Client: Which residue stands out at this site on the TonB-dependent receptor from Bacteroidales?

Consultant: A strand tyrosine, offering both an aromatic ring and a hydroxyl. Every structure and binding effect here comes from computation, not experiment.

Client: The target is: MISGRVISTEKEVVDFATVYLKGTSYGCSTNEKGLYHIQAPAGEYTLVVTAVGYKTVERKVRLIADDRVKENLVIAPLVTELGEVTVTTSGVSESINPHSMP

The starting antibody Fv is: VH: EVQLVESGGGLVQPGGSLRLSCAASGFTFSNANMHWVRQAPGKGLEWVAGIWINMGSTYYADSVKGRFTISADTSKNTAYLQMNSLRAEDTAVYYCARLIRFPGPKDSYWGQGTLVTVSS VL: DIQMTQSPSSLSASVGDRVTITCRASQFVNSDFLAWYQQKPGKAPKLLIYGASNLQSGVPSRFSGSGSGTDFTLTISSLQPEDFATYYCQQSFGRSWTFGQGTKVEIK

Folding the sequences together gives this model.
């Protein structure tokens, strides 16, 4: 079992974040206190936390049979400078990738 | 095989109440993410409510908040939608569904739907 | 809430045509939470594409999905008579889940 809390880099609780094991059906959404728990078979997984307005975070985790793993997660708000991108110039700049994998 | 069977639809007057049931089989119900999705005659799909059964977390469309309650009974493998203060605009076919929330190799499953008609 | 806007609302095409349906989200949607459904009259919806681009089991390979962020696309590479249906995009990223308004595809 994996459990923990999701907070922002500004130390605020992130309710209704989705926490899941990539490529599986195991996951849940956080409650109003930012708490989550996931029941899954033993194995190695990529734990993903994602929420509206936040950058996605991925973390490798290992579950051992009948073990309890605590993973507290910190996510950063998306910095959206919409319309401030240098769209009017030919040189398009790279921005921070809003998700780290795929 | 996976089956979802809705029941409890019918004709009801505005301001009335109705309880829909969704009997589930063929999967582990206690880990499921169950939903109600409705479709008014000749209109598109509208998500109504969802429950993540393992956390007991519930979510509602703004159009039904405060009037509808989704719940589940794991001893009966059944999800419910309690609908109160019904309005004419709640008239629709109500589908029970087990929906894929995030990527995985699993199919989505829908019931056949149950009709709710709200009229005088 | 995240609003999903589909384009076009309806279309007519011949068998063999390439059909493209777009879906725009009112804000960023993680692609893992974007799905496409097909619905035929009198039937429950059927999942075609999950995670924006993954083909569901049993769905013909002429269907494909692409896109990320706010812009997503469903493509039918060679339209068949059985593809007459209404198509919906759906996001499950936000607190409320939303469907697009639908795209009705008619075959001439």
């Amino acid at each position: 079992m994996i459990s923990g809390r999701v907070i922002s880099t500004e130390k605020e609780v992130v309710d209704f974040a989705t926490v899941y094991l990539k490529g599986t059906s195991y996951g849940c959404s956080t409650n109003e206190k930012g708490l989550y728990h996931i029941q899954a078979p033993a194995g190695e997984y990529t734990l993903v936390v994602t929420a509206v307005g936040y950058k996605t975070v991925e973390r490798k985790v290992r579950l051992i049979a009948d073990d309890r793993v605590k993973e507290n997660l910190v996510i950063a708000p998306l910095v959206t400078e919409l319309g401030e991108v240098t769209v009017t110039t030919s040189g398009v700049s790279e921005s921070i990738n809003p998700h780290s994998m795929p | 095989e996976v089956q979802l069977v809705e029941s409890g639809g019918g004709l009801v007057q505005p301001g009335g109440s109705l309880r829909l049931s969704c009997a589930a089989s063929g999967f582990t119900f206690s880990n499921a993410n169950m939903h109600w999705v409705r479709q008014a005659p000749g209109k598109g799909l509208e998500w109504v409510a969802g429950i993540w059964i393992n956390m007991g977390s519930t979510y509602y469309a703004d159009s039904v908040k405060g009037r509808f309650t989704i719940s589940a009974d794991t001893s009966k493998n059944t999800a419910y939608l309690q609908m109160n203060s019904l309005r004419a605009e709640d008239t629709a076919v109500y589908y029970c569904a087990r929906l894929i929330r995030f990527p995985g190799p699993k199919d989505s499953y829908w019931g056949q739907g149950t009709l709710v008609t709200v009229s005088s | 809430d995240i609003q999903m806007t589909q384009s076009p609302s309806s279309l007519s095409a011949s068998v063999g045509d390439r059909v493209t349906i777009t879906c725009r989200a009112s804000q960023f949607v993680n692609s893992d939470f974007l799905a496409w459904y097909q619905q035929k009259p009198g039937k429950a919806p059927k999942l075609l594409i999950y995670g924006a681009s993954n083909l569901q089991s049993g769905v013909p390979s002429r269907f494909s999905g692409s896109g990320s962020g706010t812009d997503f696309t469903l493509t039918i590479s060679s339209l068949q008579p059985e593809d007459f249906a209404t198509y919906y995009c759906q996001q499950s990223f936000g607190r409320s889940w939303t469907f697009g308004q639908g795209t009705k595809v008619e075959i001439k």

Consultant: H: and L: mark its heavy and light chains, each numbered sequentially. Unprefixed residues are the target's.

Client: The first trial is L:F93N, in CDR-L3, where phenylalanine rests on T50, A51 and V52. Does the antibody bind better?

Consultant: No, it is predicted to bind worse. Asparagine only grazes V52, and is probably too small and polar for this greasy patch.

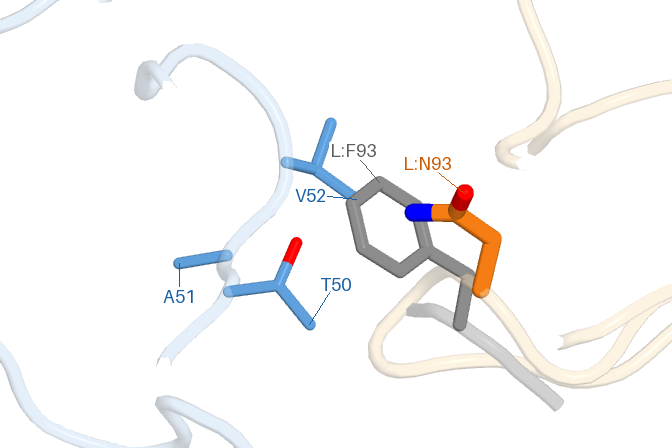
L:F93N beside T50, A51 and V52, with the old side chain gray, the new orange and target residues blue. Only one of the repeated predictions is pictured each time, with dashes for its possible hydrogen bonds; the text counts only contacts that most of the models share.

Client: In CDR-L1, L:F33 lies against T18, T50 and that tyrosine, Y20. What does L:F33V do?

Consultant: It weakens predicted binding. Valine makes no lasting contact and the binder shifts, suggesting it cannot span the space the ring fills.

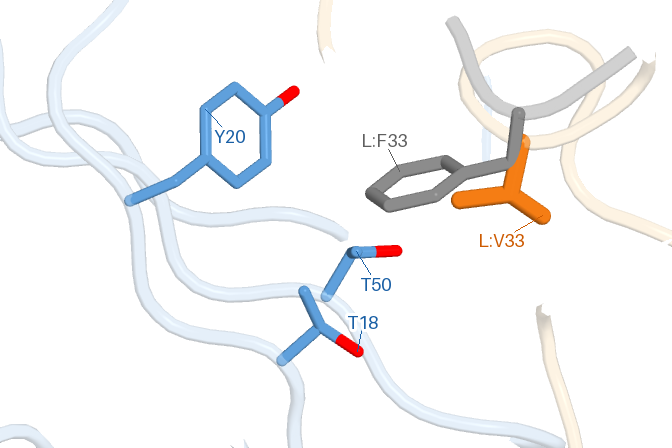
L:F33V with T18, Y20 and T50.

Client: In CDR-H3, H:F102 covers Y20, S25, Y26 and G27, while L:R95 forms a salt bridge with D15 and leans on F16. Judge H:F102T/L:R95L: does binding drop?

Consultant: Yes, in the model it drops. Threonine retains only Y20, leucine keeps F16 without the salt bridge, and the binder moves. Either loss could be responsible.

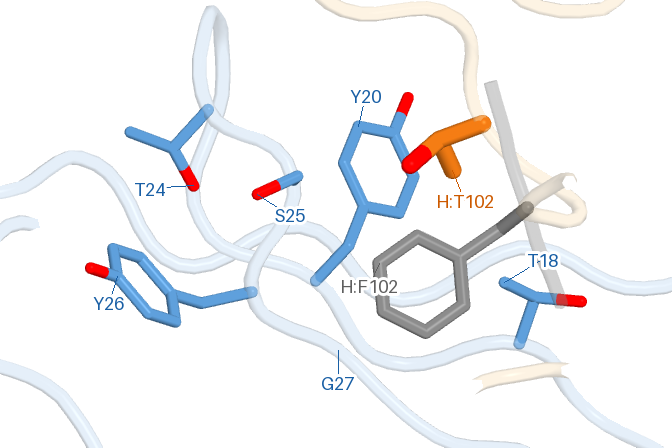
H:F102T near Y20, S25, Y26 and G27.

Client: L:F28, in CDR-L1, just brushes L78. Is the binder improved by L:F28R?

Consultant: It appears not; predicted binding is about level. Arginine is equally peripheral, which probably makes the chemistry unimportant. The starting design stays.

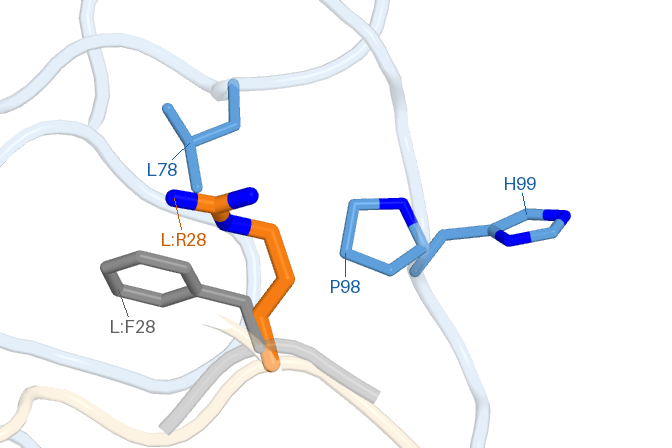
L:F28R near L78, P98 and H99.

Client: L:G94, in CDR-L3, scarcely reaches V52. Could L:G94S boost affinity?

Consultant: Yes, a boost is predicted, making this the best design so far. Serine only skims F16 and V52, while L:D32 gains packing against Y20. Replacing flexible glycine may steady the loop.

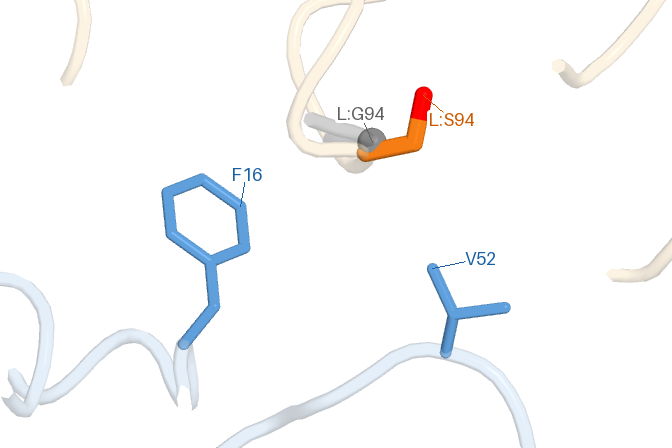
L:G94S near F16 and V52, with the old binder superimposed on the new pose.

Client: Carrying that forward, H:K106 in CDR-H3 sits against S25. Does the antibody bind better with H:K106E?

Consultant: No, about the same by prediction, so it is not adopted. Glutamate keeps the contact and adds a hydrogen bond to S25, perhaps too exposed to water to matter.

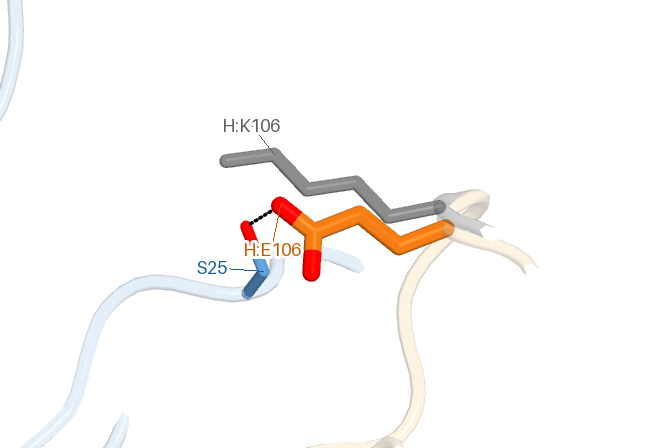
H:K106E beside S25.

Client: H:R101, in the same loop, hydrogen-bonds to S29, and H:K106 still touches S25. What does H:R101H/H:K106E do?

Consultant: It strengthens predicted binding, and both replacements join the best design so far. Histidine packs against T18 and hydrogen-bonds to it, while glutamate stays on S25. H:N54 gains a bond to the G27 backbone, though L:N30 and L:D32 lose theirs to T50 and Y20. Since glutamate alone changes little, the compact histidine probably drives the gain, but it is never tried separately.

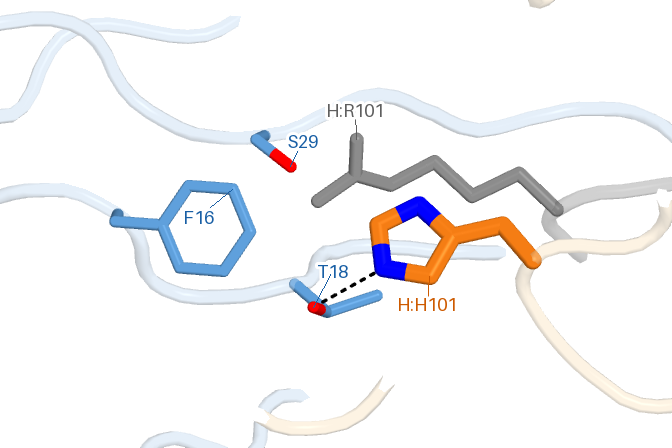
H:R101H with F16, T18 and S29.

Client: H:F102 still spans Y20 and S25 through G27, and L:W97 in CDR-L3 grazes F16. Judge H:F102W/L:W97L: does binding drop?

Consultant: Yes, a drop is predicted. The new tryptophan reaches T18 and bonds to the T24 backbone but leaves Y26, and leucine has no stable contact. Hydrogen bonds from H:H101 and H:N54 disappear. The larger ring may crowd its neighbors, though either replacement could be at fault.

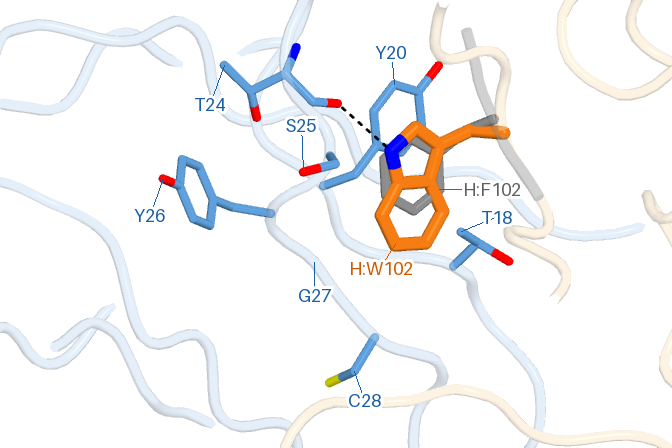
H:F102W among T18, Y20, T24, S25, Y26 and G27.

Client: H:N31, in CDR-H1, lightly touches Q39, and L:F93 now rests on A51 and V52. Is the binder improved by H:N31S/L:F93A?

Consultant: It appears not; modelled binding worsens. Serine loses touch with the target, and alanine only brushes F16 and V52. Losing the ring is the likelier cause, given L:F93N, but this pair cannot prove it.

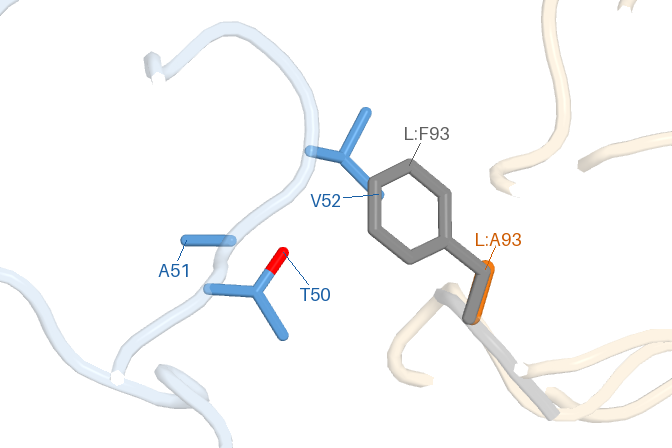
L:F93A near T50, A51 and V52.

Client: Could H:N31Y boost affinity, given asparagine's faint contact with Q39?

Consultant: No, predicted binding stays roughly level. Tyrosine settles against Q39, but covering this polar side chain at the rim seems to earn little.

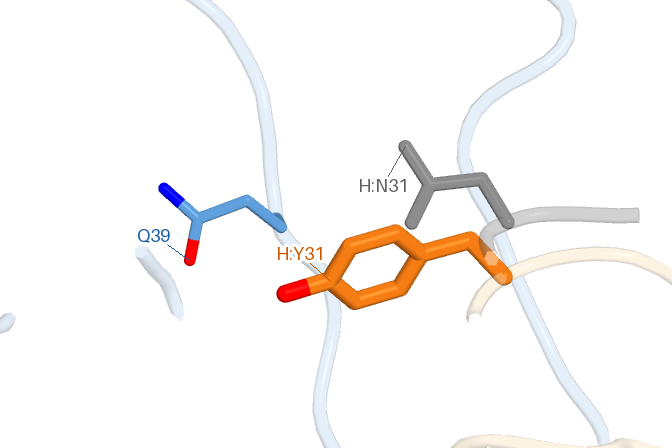
H:N31Y beside Q39.

Client: L:S94 skims F16 and V52. Does the antibody bind better with L:S94T?

Consultant: No, it is expected to bind about the same. Threonine's contacts are just as light, so its extra methyl apparently adds little. Serine stays.

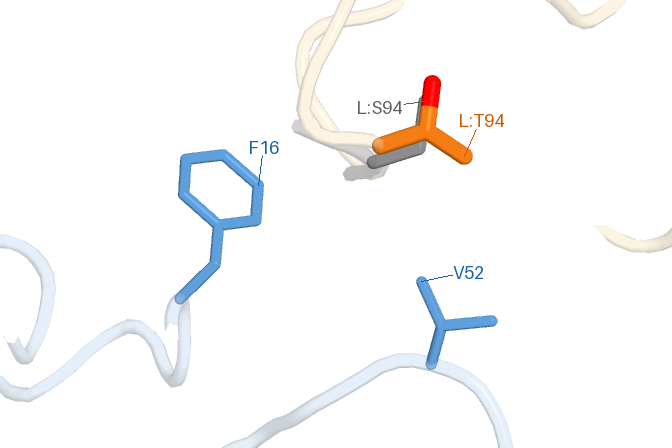
L:S94T near F16 and V52.

Client: Back at H:N31, on the fringe of Q39, what does H:N31G do?

Consultant: Nothing notable; computed binding holds steady. Glycine makes no lasting contact, suggesting that this side chain is dispensable.

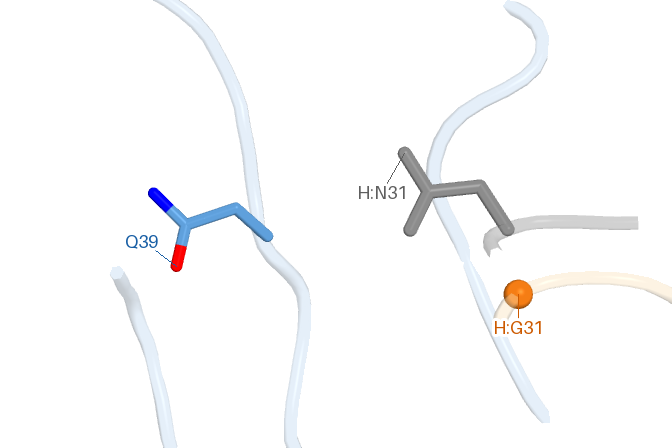
H:N31G near Q39.

Client: In CDR-H2, H:N54 hydrogen-bonds to the backbones of G27 and H37, and H:M55 lies against C28, N31, Y36 and H37. Judge H:N54L/H:M55T: does binding drop?

Consultant: No, it holds steady in the prediction. Leucine packs against H37 without those bonds, threonine merely brushes C28 and H37, and L:N30 regains its bond to T50. The new contacts may offset the losses.

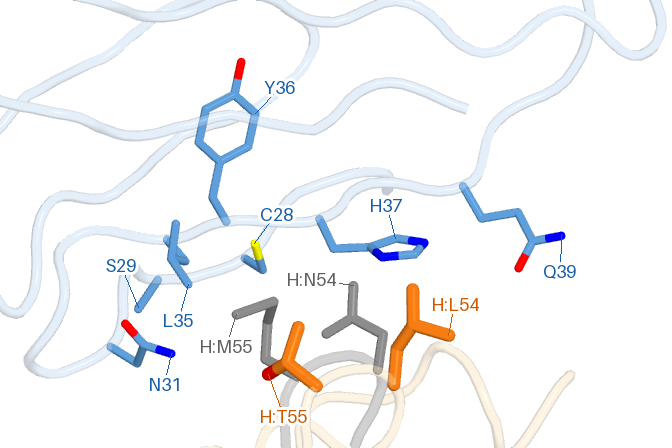
H:N54L/H:M55T near C28, N31, Y36 and H37.

Client: Is the binder improved by H:F102L, where phenylalanine covers Y20, S25, Y26 and G27?

Consultant: It appears not; predicted binding worsens. Leucine touches the same residues, but H:P105 loses T24 and H:N54 loses its bonds to G27 and H37. A flat ring of phenylalanine's size probably fits this surface more closely than a branched chain.

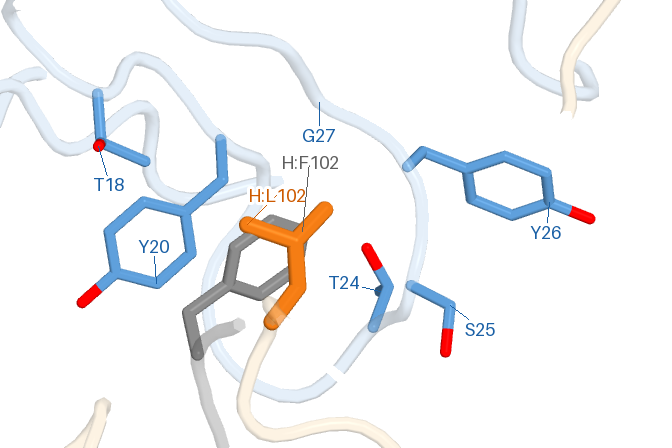
H:F102L with Y20, S25, Y26 and G27.

Client: H:H101 both packs against T18 and hydrogen-bonds to it. Could H:H101Y boost affinity?

Consultant: No, it likely reduces binding, according to the model. Tyrosine touches F16, T18 and S29 and bonds to the last two, while H:N54 loses its bond to G27. The contacts do not readily explain the decline; histidine's smaller size may simply fit better.

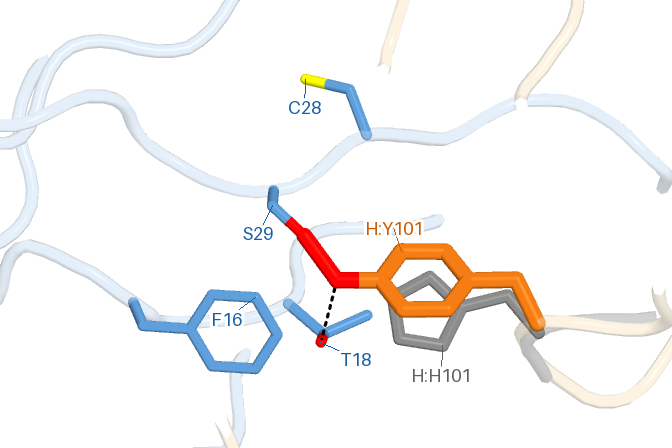
H:H101Y with F16, T18 and S29.

Client: H:M55 meets C28, N31, Y36 and H37, while L:R95 pairs with D15 and leans on F16. Does the antibody bind better with H:M55F/L:R95K?

Consultant: No, about the same is predicted. Phenylalanine trades C28 for L35, and lysine keeps both the salt bridge and F16. H:N54 loses its bonds to G27 and H37, but preserving hydrophobic bulk and positive charge seems sufficient.

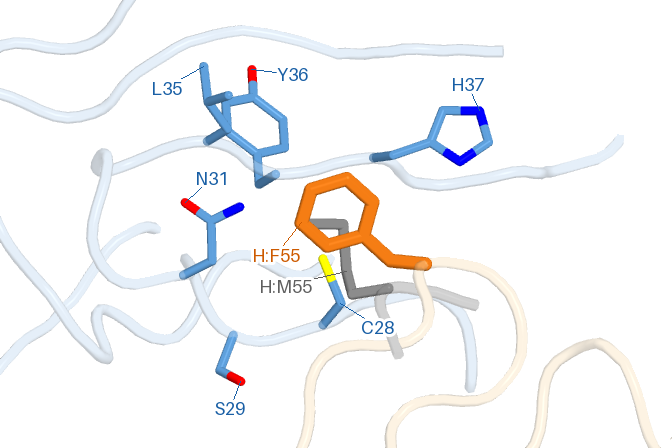
H:M55F among C28, N31, L35, Y36 and H37.

Client: L:F33 now sits against T18 and T50. What does L:F33W do?

Consultant: It sharply weakens predicted binding. Tryptophan contacts T18 and Y20 but loses T50, and H:P105 comes off T24. With valine also faring worse, this space seems sized for a single ring.

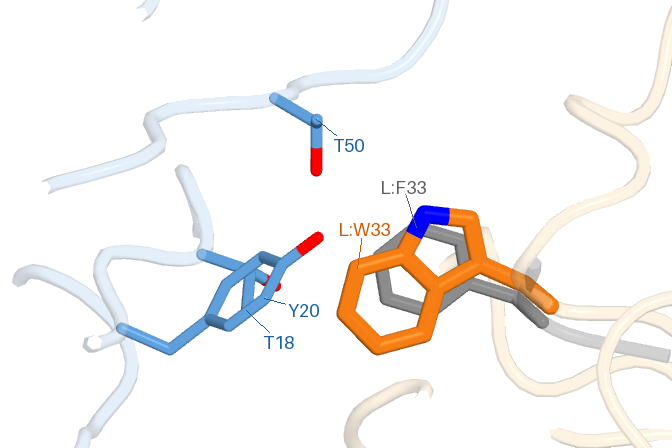
L:F33W with T18, Y20 and T50.

Client: Which design comes out best overall?

Consultant: The one carrying L:G94S/H:R101H/H:K106E. It is predicted to bind far better than the start, with a confidently modelled interface.

Its sequence is: VH: EVQLVESGGGLVQPGGSLRLSCAASGFTFSNANMHWVRQAPGKGLEWVAGIWINMGSTYYADSVKGRFTISADTSKNTAYLQMNSLRAEDTAVYYCARLIHFPGPEDSYWGQGTLVTVSS VL: DIQMTQSPSSLSASVGDRVTITCRASQFVNSDFLAWYQQKPGKAPKLLIYGASNLQSGVPSRFSGSGSGTDFTLTISSLQPEDFATYYCQQSFSRSWTFGQGTKVEIK

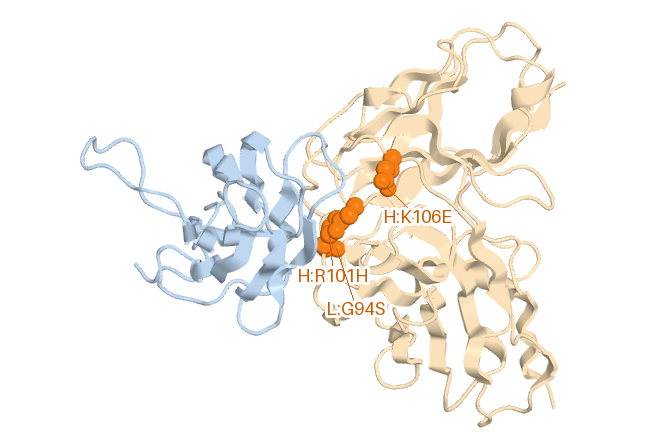
The final complex, with the target pale blue, the binder pale orange and side chains differing from the start as orange spheres.

Client: So what does this target want from a binder?

Consultant: The predictions favor three phenylalanines: L:F33 on T18 and T50, L:F93 on A51 and V52, and H:F102 across Y20 and S25 through G27. They also favor histidine at H:101, bonding to T18, in a design with glutamate at H:106, and serine or threonine over glycine at L:94. A positive side chain at L:95 complements D15, though that position is never changed alone.

CDR-H2 covers G27 through S29 and H37, and tolerates the paired replacements tried at H:54 and H:55. The rim positions H:31 and L:28 seem to offer little gain. The predictions argue against shrinking any of the three phenylalanines, against tyrosine at H:101 and, most strongly, against tryptophan at L:33. They favor side chains that fit the space over those that merely add contacts.